Minibinder design against a Streptomyces ANTAR domain-containing protein

The target was an ANTAR domain-containing protein from Streptomyces.

Target sequence: MGESEPDRVAALQAEVHQLKEAMASHAVVDQAIGMMVALGRVAPDQGWQVLKEVSQHTNIKLRNIAELILIWGRRGDIPAEIRAELEDALDRYGPTQVPGSEES

Starting binder sequence: QALTEEDRRENLFFEGEAAFRFSAPGFGEKGREAYYEEARRIFLELREDPDYAEEARAYLEELERRAAQ

Predicted structure:
Amino acid sequence: MGESEPDRVAALQAEVHQLKEAMASHAVVDQAIGMMVALGRVAPDQGWQVLKEVSQHTNIKLRNIAELILIWGRRGDIPAEIRAELEDALDRYGPTQVPGSEES
Amino acid sequence: QALTEEDRRENLFFEGEAAFRFSAPGFGEKGREAYYEEARRIFLELREDPDYAEEARAYLEELERRAAQ
């Protein structure tokens, strides 16, 4: 029988958690690309180029840019510096207007 | 402030994965061949990095399989 069952369960649970983290990381980037597609009315590869440029210009890693974009989509909050870079990149690739824009 | 070396490698890996996706035959977008070349270049570089070598090899095998079709 060998090893302790609690130790093996804990190891498997840690592995499952790490796999879920990896999947969530890929999903976050893909979701942010989708948001760029919607906001800029661009092709998916252009939405990717927007994320890449914002990451490069701000010197913030790509995953964190994607997370900030998703928070923006949920709450309307994004650091002004990141928003400015995002809007500049979207203007280069296409329209930046989203129908039914929120404003006050 | 400055990205760490690990952060830069993670960014490079995401760039390779994005290029790999946009190089897919069924995607039908302009620049597909350029994305193929970019993905291949990135994963050839990451193949030499112990942290990414196995995944880079898997992506390179898939790129080669696509090119043979």

Every structure and binding outcome described here was predicted by computation, not measured.

1. The first variant was A19P+E55Y, in the binder's first and third helices. The starting design had no reliable placement on the target, so neither old residue had assignable contacts. The predicted binding call was unchanged. The variant could not be placed either, and the starting design remained the running best.

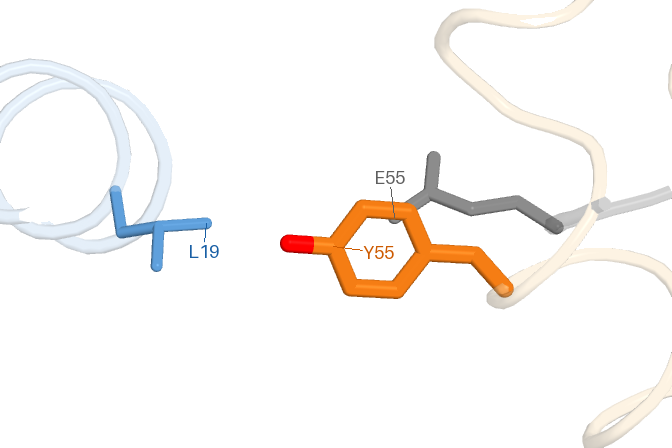
Binder replacement E55Y is shown with target L19, with the old side chain gray, the new one orange and the target residue blue. Dashes in these pictures mark polar contacts in a single prediction; the text counts only contacts that most of the models share.

2. A18F enlarged a first-helix alanine, also without assignable contacts. If this replacement was introduced, the prediction went, binding would improve. The binder now took a defined position, with F18 against target V29, D30, I33 and W48. The ring probably anchored it by covering a largely hydrophobic patch that alanine was too small to fill. A18F was carried forward.

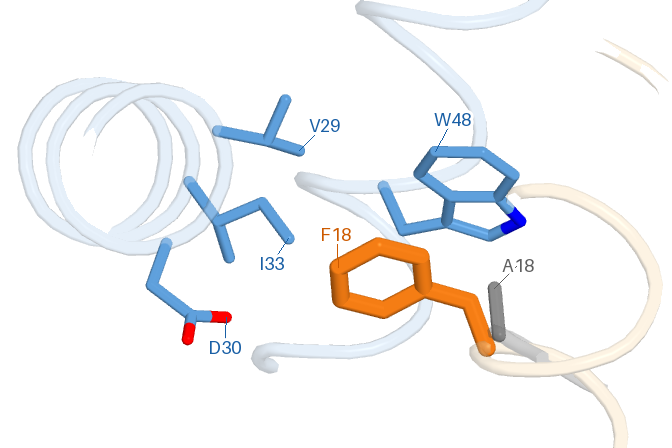
A18F is shown with target V29, D30, I33 and W48.

3. F14H changed a first-helix ring that lay against target S25, H26, V29 and L62. On assessment, this binder was predicted to underperform the running best. H14 kept S25 and L62 and formed a hydrogen bond to S25, but lost H26 and V29. The new bond apparently did not repay the loss of nonpolar packing.

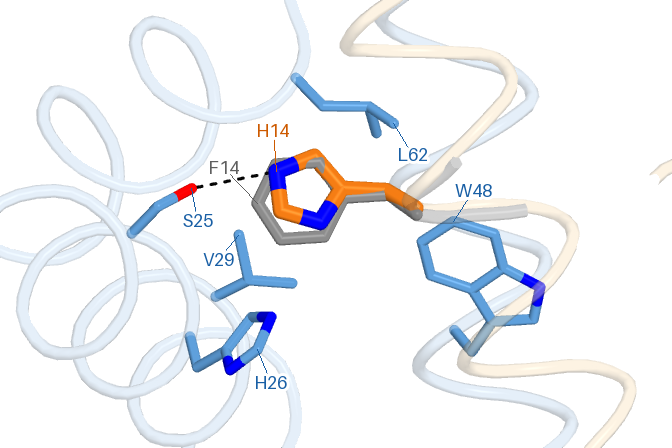
F14H is shown with target S25, H26, V29, W48 and L62.

4. F18H replaced the phenylalanine resting on target V29, D30, I33 and W48. The prediction classed it as strongly affinity-reducing, and the binder lost its defined position. A ring alone seemed insufficient, since histidine is smaller and more polar, a poor match for valine, isoleucine and tryptophan.

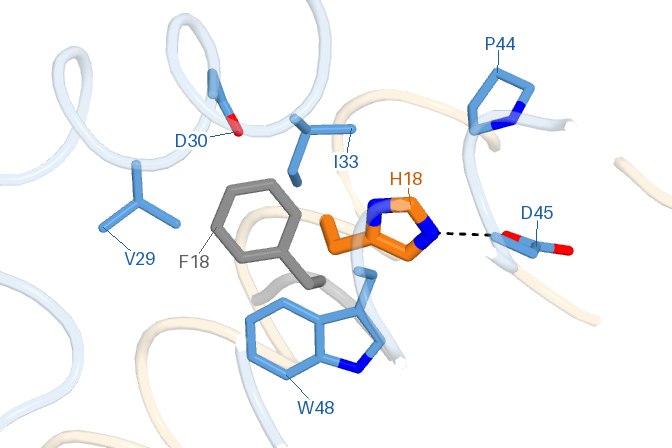
F18H appears with target V29, D30, I33, P44, D45 and W48.

5. N11Y changed a first-helix asparagine that touched target K61 and L62 and hydrogen-bonded to the L62 backbone. Predicted binding was greatly weakened relative to the running best. No dependable complex emerged. Tyrosine was probably too bulky for a place where a short polar side chain approached the target's main chain.

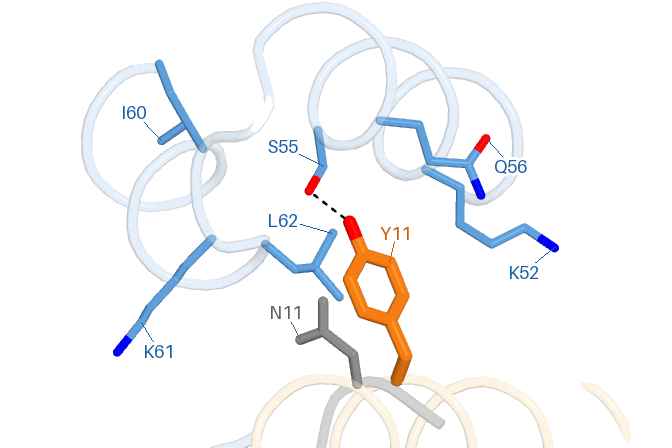
N11Y appears with target K52, S55, Q56, I60, K61 and L62.

6. F22Y+Y35Q altered two aromatic residues. Binder F22, in the first helix, touched target P44, D45 and W48, while Y35, in the second, lay against D45 and hydrogen-bonded to it. With both replacements introduced, binding was expected to weaken sharply. The variant could not be placed reliably. Burying a new hydroxyl at 22 or removing the ring at 35 might have been costly, but the effects were not separated.

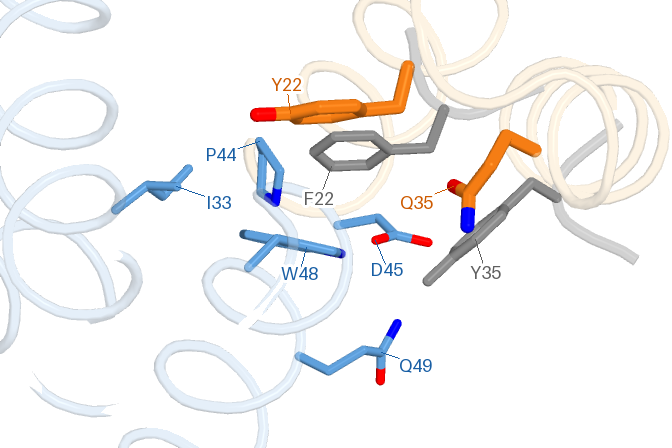
F22Y+Y35Q is shown with target I33, P44, D45, W48 and Q49.

7. F14L+E54V changed the phenylalanine touching target S25, H26, V29 and L62, along with a third-helix glutamate that had no lasting target contact. This binder was predicted to outperform the running best. L14 kept S25, H26 and L62, and V54 stayed out of the interface. Leucine may have fitted better while remaining hydrophobic, although neither replacement could be credited alone. Both were carried forward.

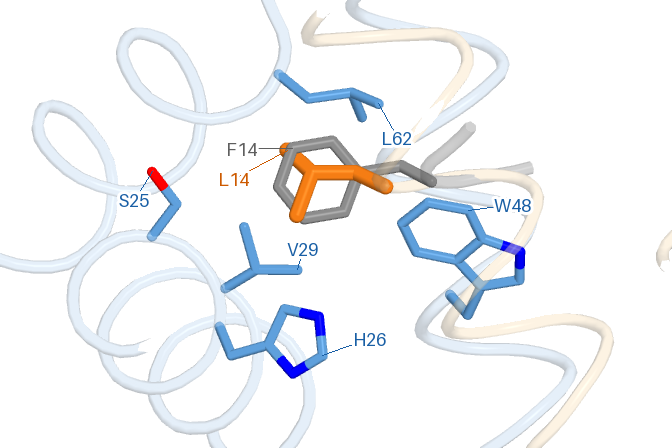
F14L is shown with target S25, H26, V29, W48 and L62.

8. Y35E replaced the tyrosine that lay on target D45 and now hydrogen-bonded to both D45 and Q49. Its computed classification was strongly affinity-reducing. E35 lost those bonds and put a negative charge near D45, so repulsion probably compounded the loss. Elsewhere, binder F13 gained contact with target A22, and binder N11 lost contact with target K61.

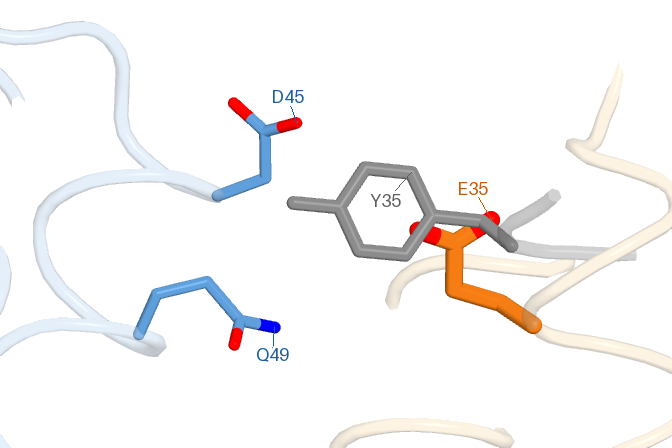
Y35E appears with target D45 and Q49.

9. E17R reversed the charge of a first-helix residue resting against target H26. The predicted call was much weaker binding than for the running best, with no trustworthy placement. The old contact did not fully explain so large a change, though arginine's length or positive charge may have suited the histidine poorly.

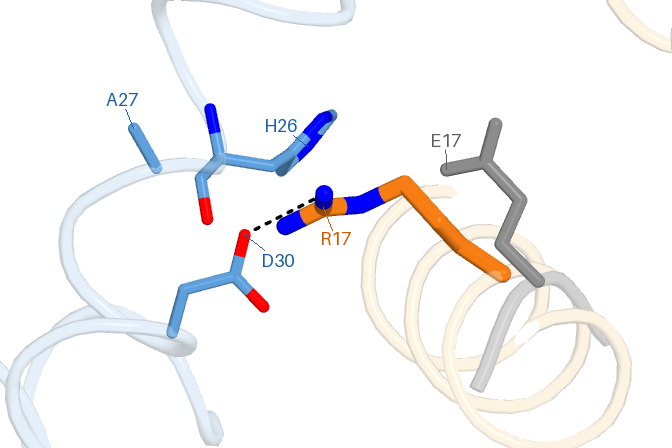
E17R appears with target H26, A27 and D30.

10. E38R changed a second-helix glutamate that formed a salt bridge with target K52. If arginine was introduced here, binding was predicted to fall steeply. The binder again had no settled position, plausibly because attraction to the lysine had become repulsion.

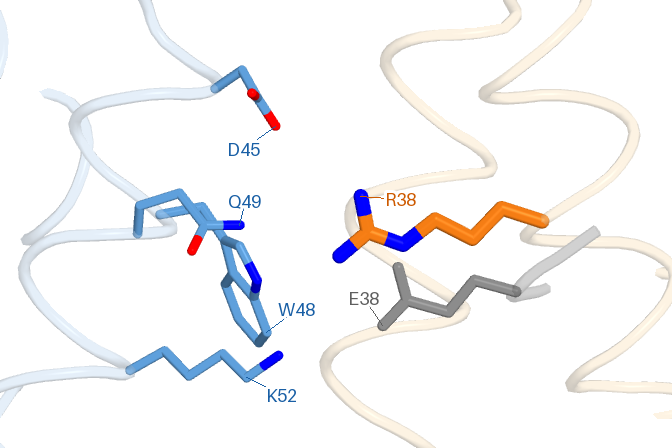
E38R is shown with target D45, W48, Q49 and K52.

11. R21G removed a first-helix side chain that formed a salt bridge with target D30. When assessed, the variant outperformed the running best in predicted binding. G21 made no persistent target contact, so the contacts did not explain the gain. One possibility was that arginine had crowded binder F18, which also touched D30. R21G was carried forward.

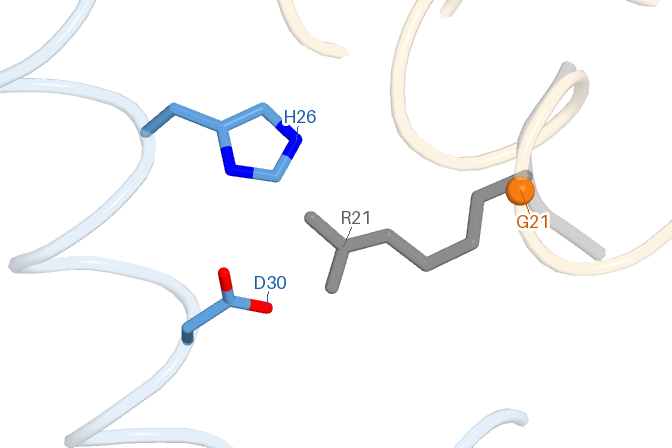
R21G is shown with target H26 and D30.

12. L3V+F22A shortened two hydrophobic residues. Binder L3, in a loop, lay along target N59, I60 and K61, while F22 covered target P44, D45 and W48. The pair was classed as strongly reducing predicted affinity, and no reliable complex was found. Lost packing at either site, or both, was the likely cause.

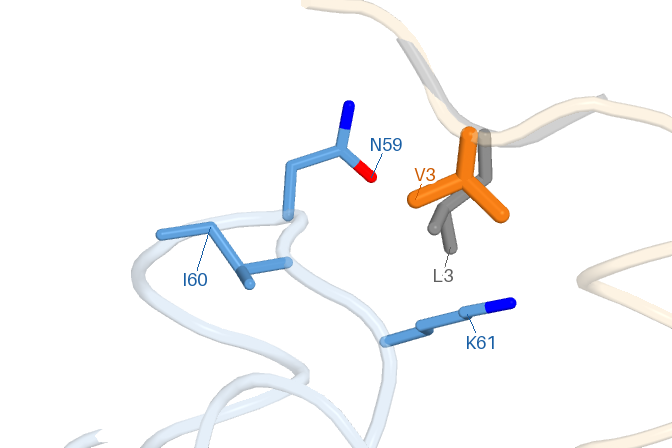
L3V is shown with target N59, I60 and K61, with the variant superimposed on the earlier design's pose.

13. N11D replaced the asparagine that touched target K61 and L62 and bonded to the L62 backbone. The computed binding call was improved relative to the running best. D11 preserved all those contacts. Aspartate has nearly the same shape, and its charge probably suited both a backbone amide and the nearby lysine, although no salt bridge was assigned to it. N11D was carried forward.

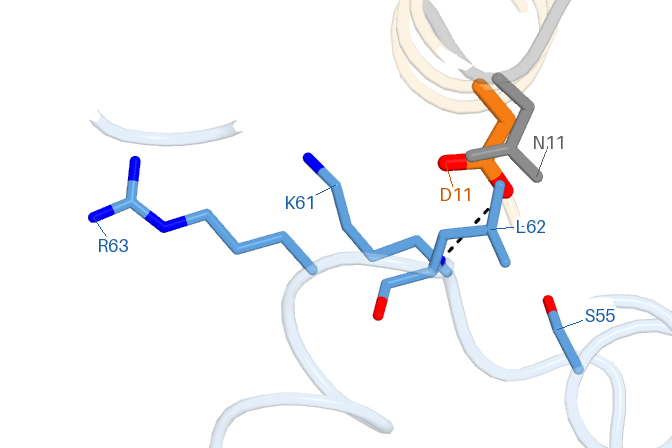
N11D appears with target S55, K61, L62 and R63.

14. D7Q+L14V changed a first-helix aspartate that lay against target K61 in a salt bridge, and the leucine touching target S25, H26 and L62. With these introduced, binding was expected to weaken. Q7 still touched K61 but lost the bridge, while V14 kept L62 and exchanged S25 and H26 for A22. Binder E10 gained contact with target A22 and a hydrogen bond to S25, and binder D11 gained a bridge to K61. These additions apparently could not offset the lost charge, the shorter side chain, or both.

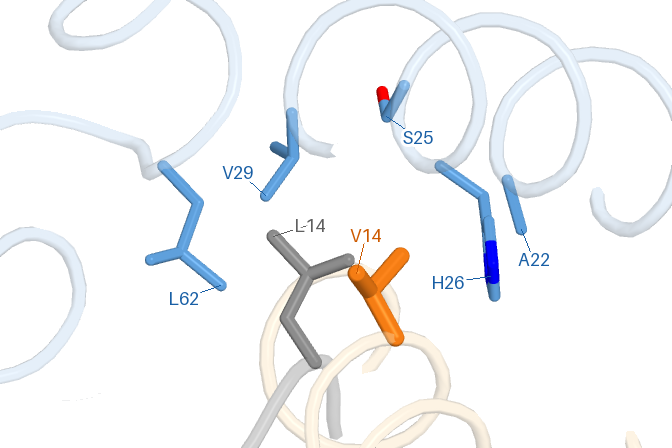
L14V appears with target A22, S25, H26, V29 and L62.

15. E6A+F27P changed a first-helix residue and a loop residue, neither in regular contact with the target. The binder was predicted to perform like the running best. A6 and P27 also stayed clear of the interface, which probably explained the tolerance. The pair was not kept.

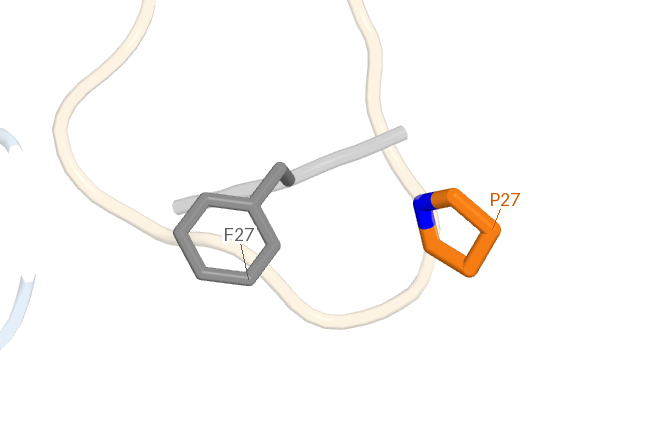
F27P is shown with the old binder superimposed on the new pose and no target residue near enough to draw.

16. A2P replaced a loop alanine near the binder's amino terminus that had no lasting target contact. The prediction classed it as affinity-neutral. P2 did not engage the target either, suggesting that stiffening this end mattered little. The running best stayed as it was.

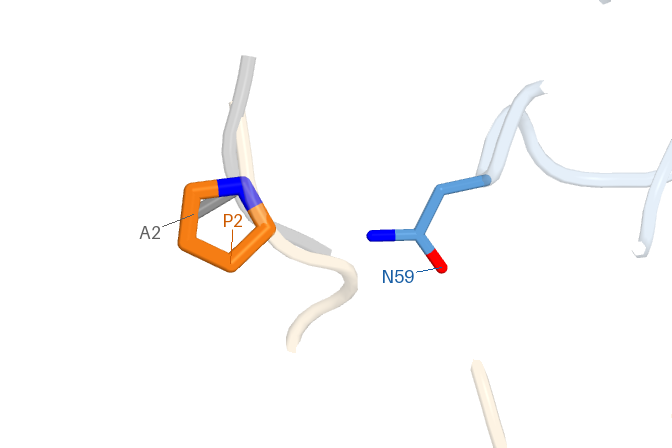
A2P is shown with target N59.

17. F18S replaced the ring that by then touched target H26, V29, D30, I33 and W48. Modelled binding was greatly weakened relative to the running best. S18 retained only W48, while binder F13 picked up target A22. As with alanine and histidine, the side chain seemed to offer too little hydrophobic surface for this patch.

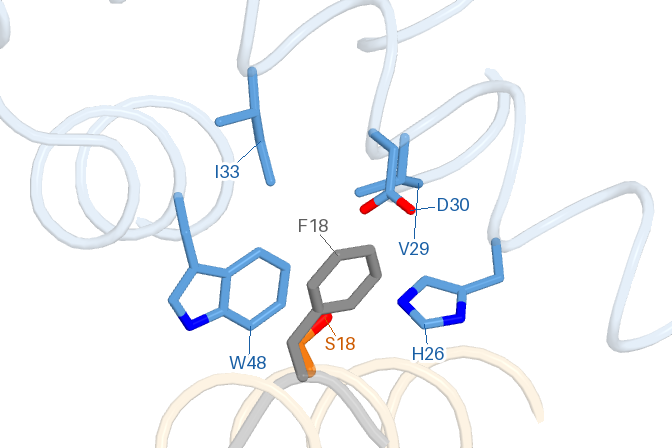
F18S is shown with target H26, V29, D30, I33 and W48.

The overall best design was variant 13, carrying N11D+F14L+A18F+R21G+E54V. It was predicted to bind far better than the start, through a confidently modelled interface.

Final binder sequence: QALTEEDRREDLFLEGEFAFGFSAPGFGEKGREAYYEEARRIFLELREDPDYAVEARAYLEELERRAAQ

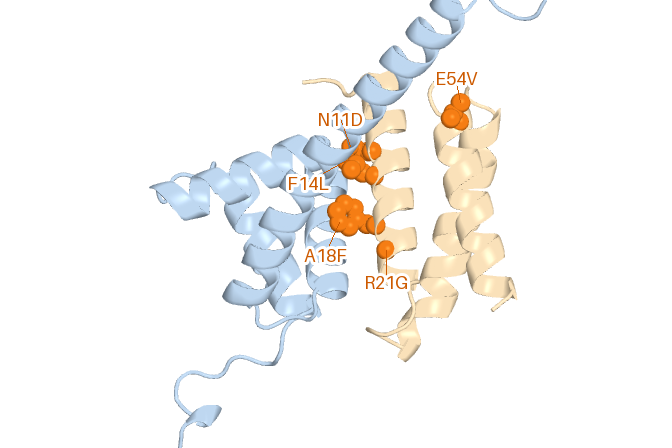
The whole final complex is shown with the target pale blue, the binder pale orange and side chains that differ from the start as orange spheres.

What the predictions favored most clearly was a large hydrophobic ring at binder position 18, over target V29, I33 and W48. They also favored a short, acidic hydrogen-bond acceptor at 11, beside the target's L62 backbone. Position 14 appeared to need a nonpolar side chain reaching target S25, H26 and L62, and at 21 glycine did better than arginine despite the lost salt bridge.

Around that center, the predictions favored keeping binder E17 against target H26, Y35 bonded to target D45 and Q49, and E38 paired with target K52. Hydrophobic L3 and F22 and acidic D7 also seemed worth keeping in the binder, although they were changed only in double replacements. Binder E10 paired with target K61, and binder E15 lay against target W48 and K52, but neither was varied. The choices to avoid, by these predictions, were small or polar residues at 18, bulk at 11, histidine at 14, negative charge at 35, and arginine at 17 or 38.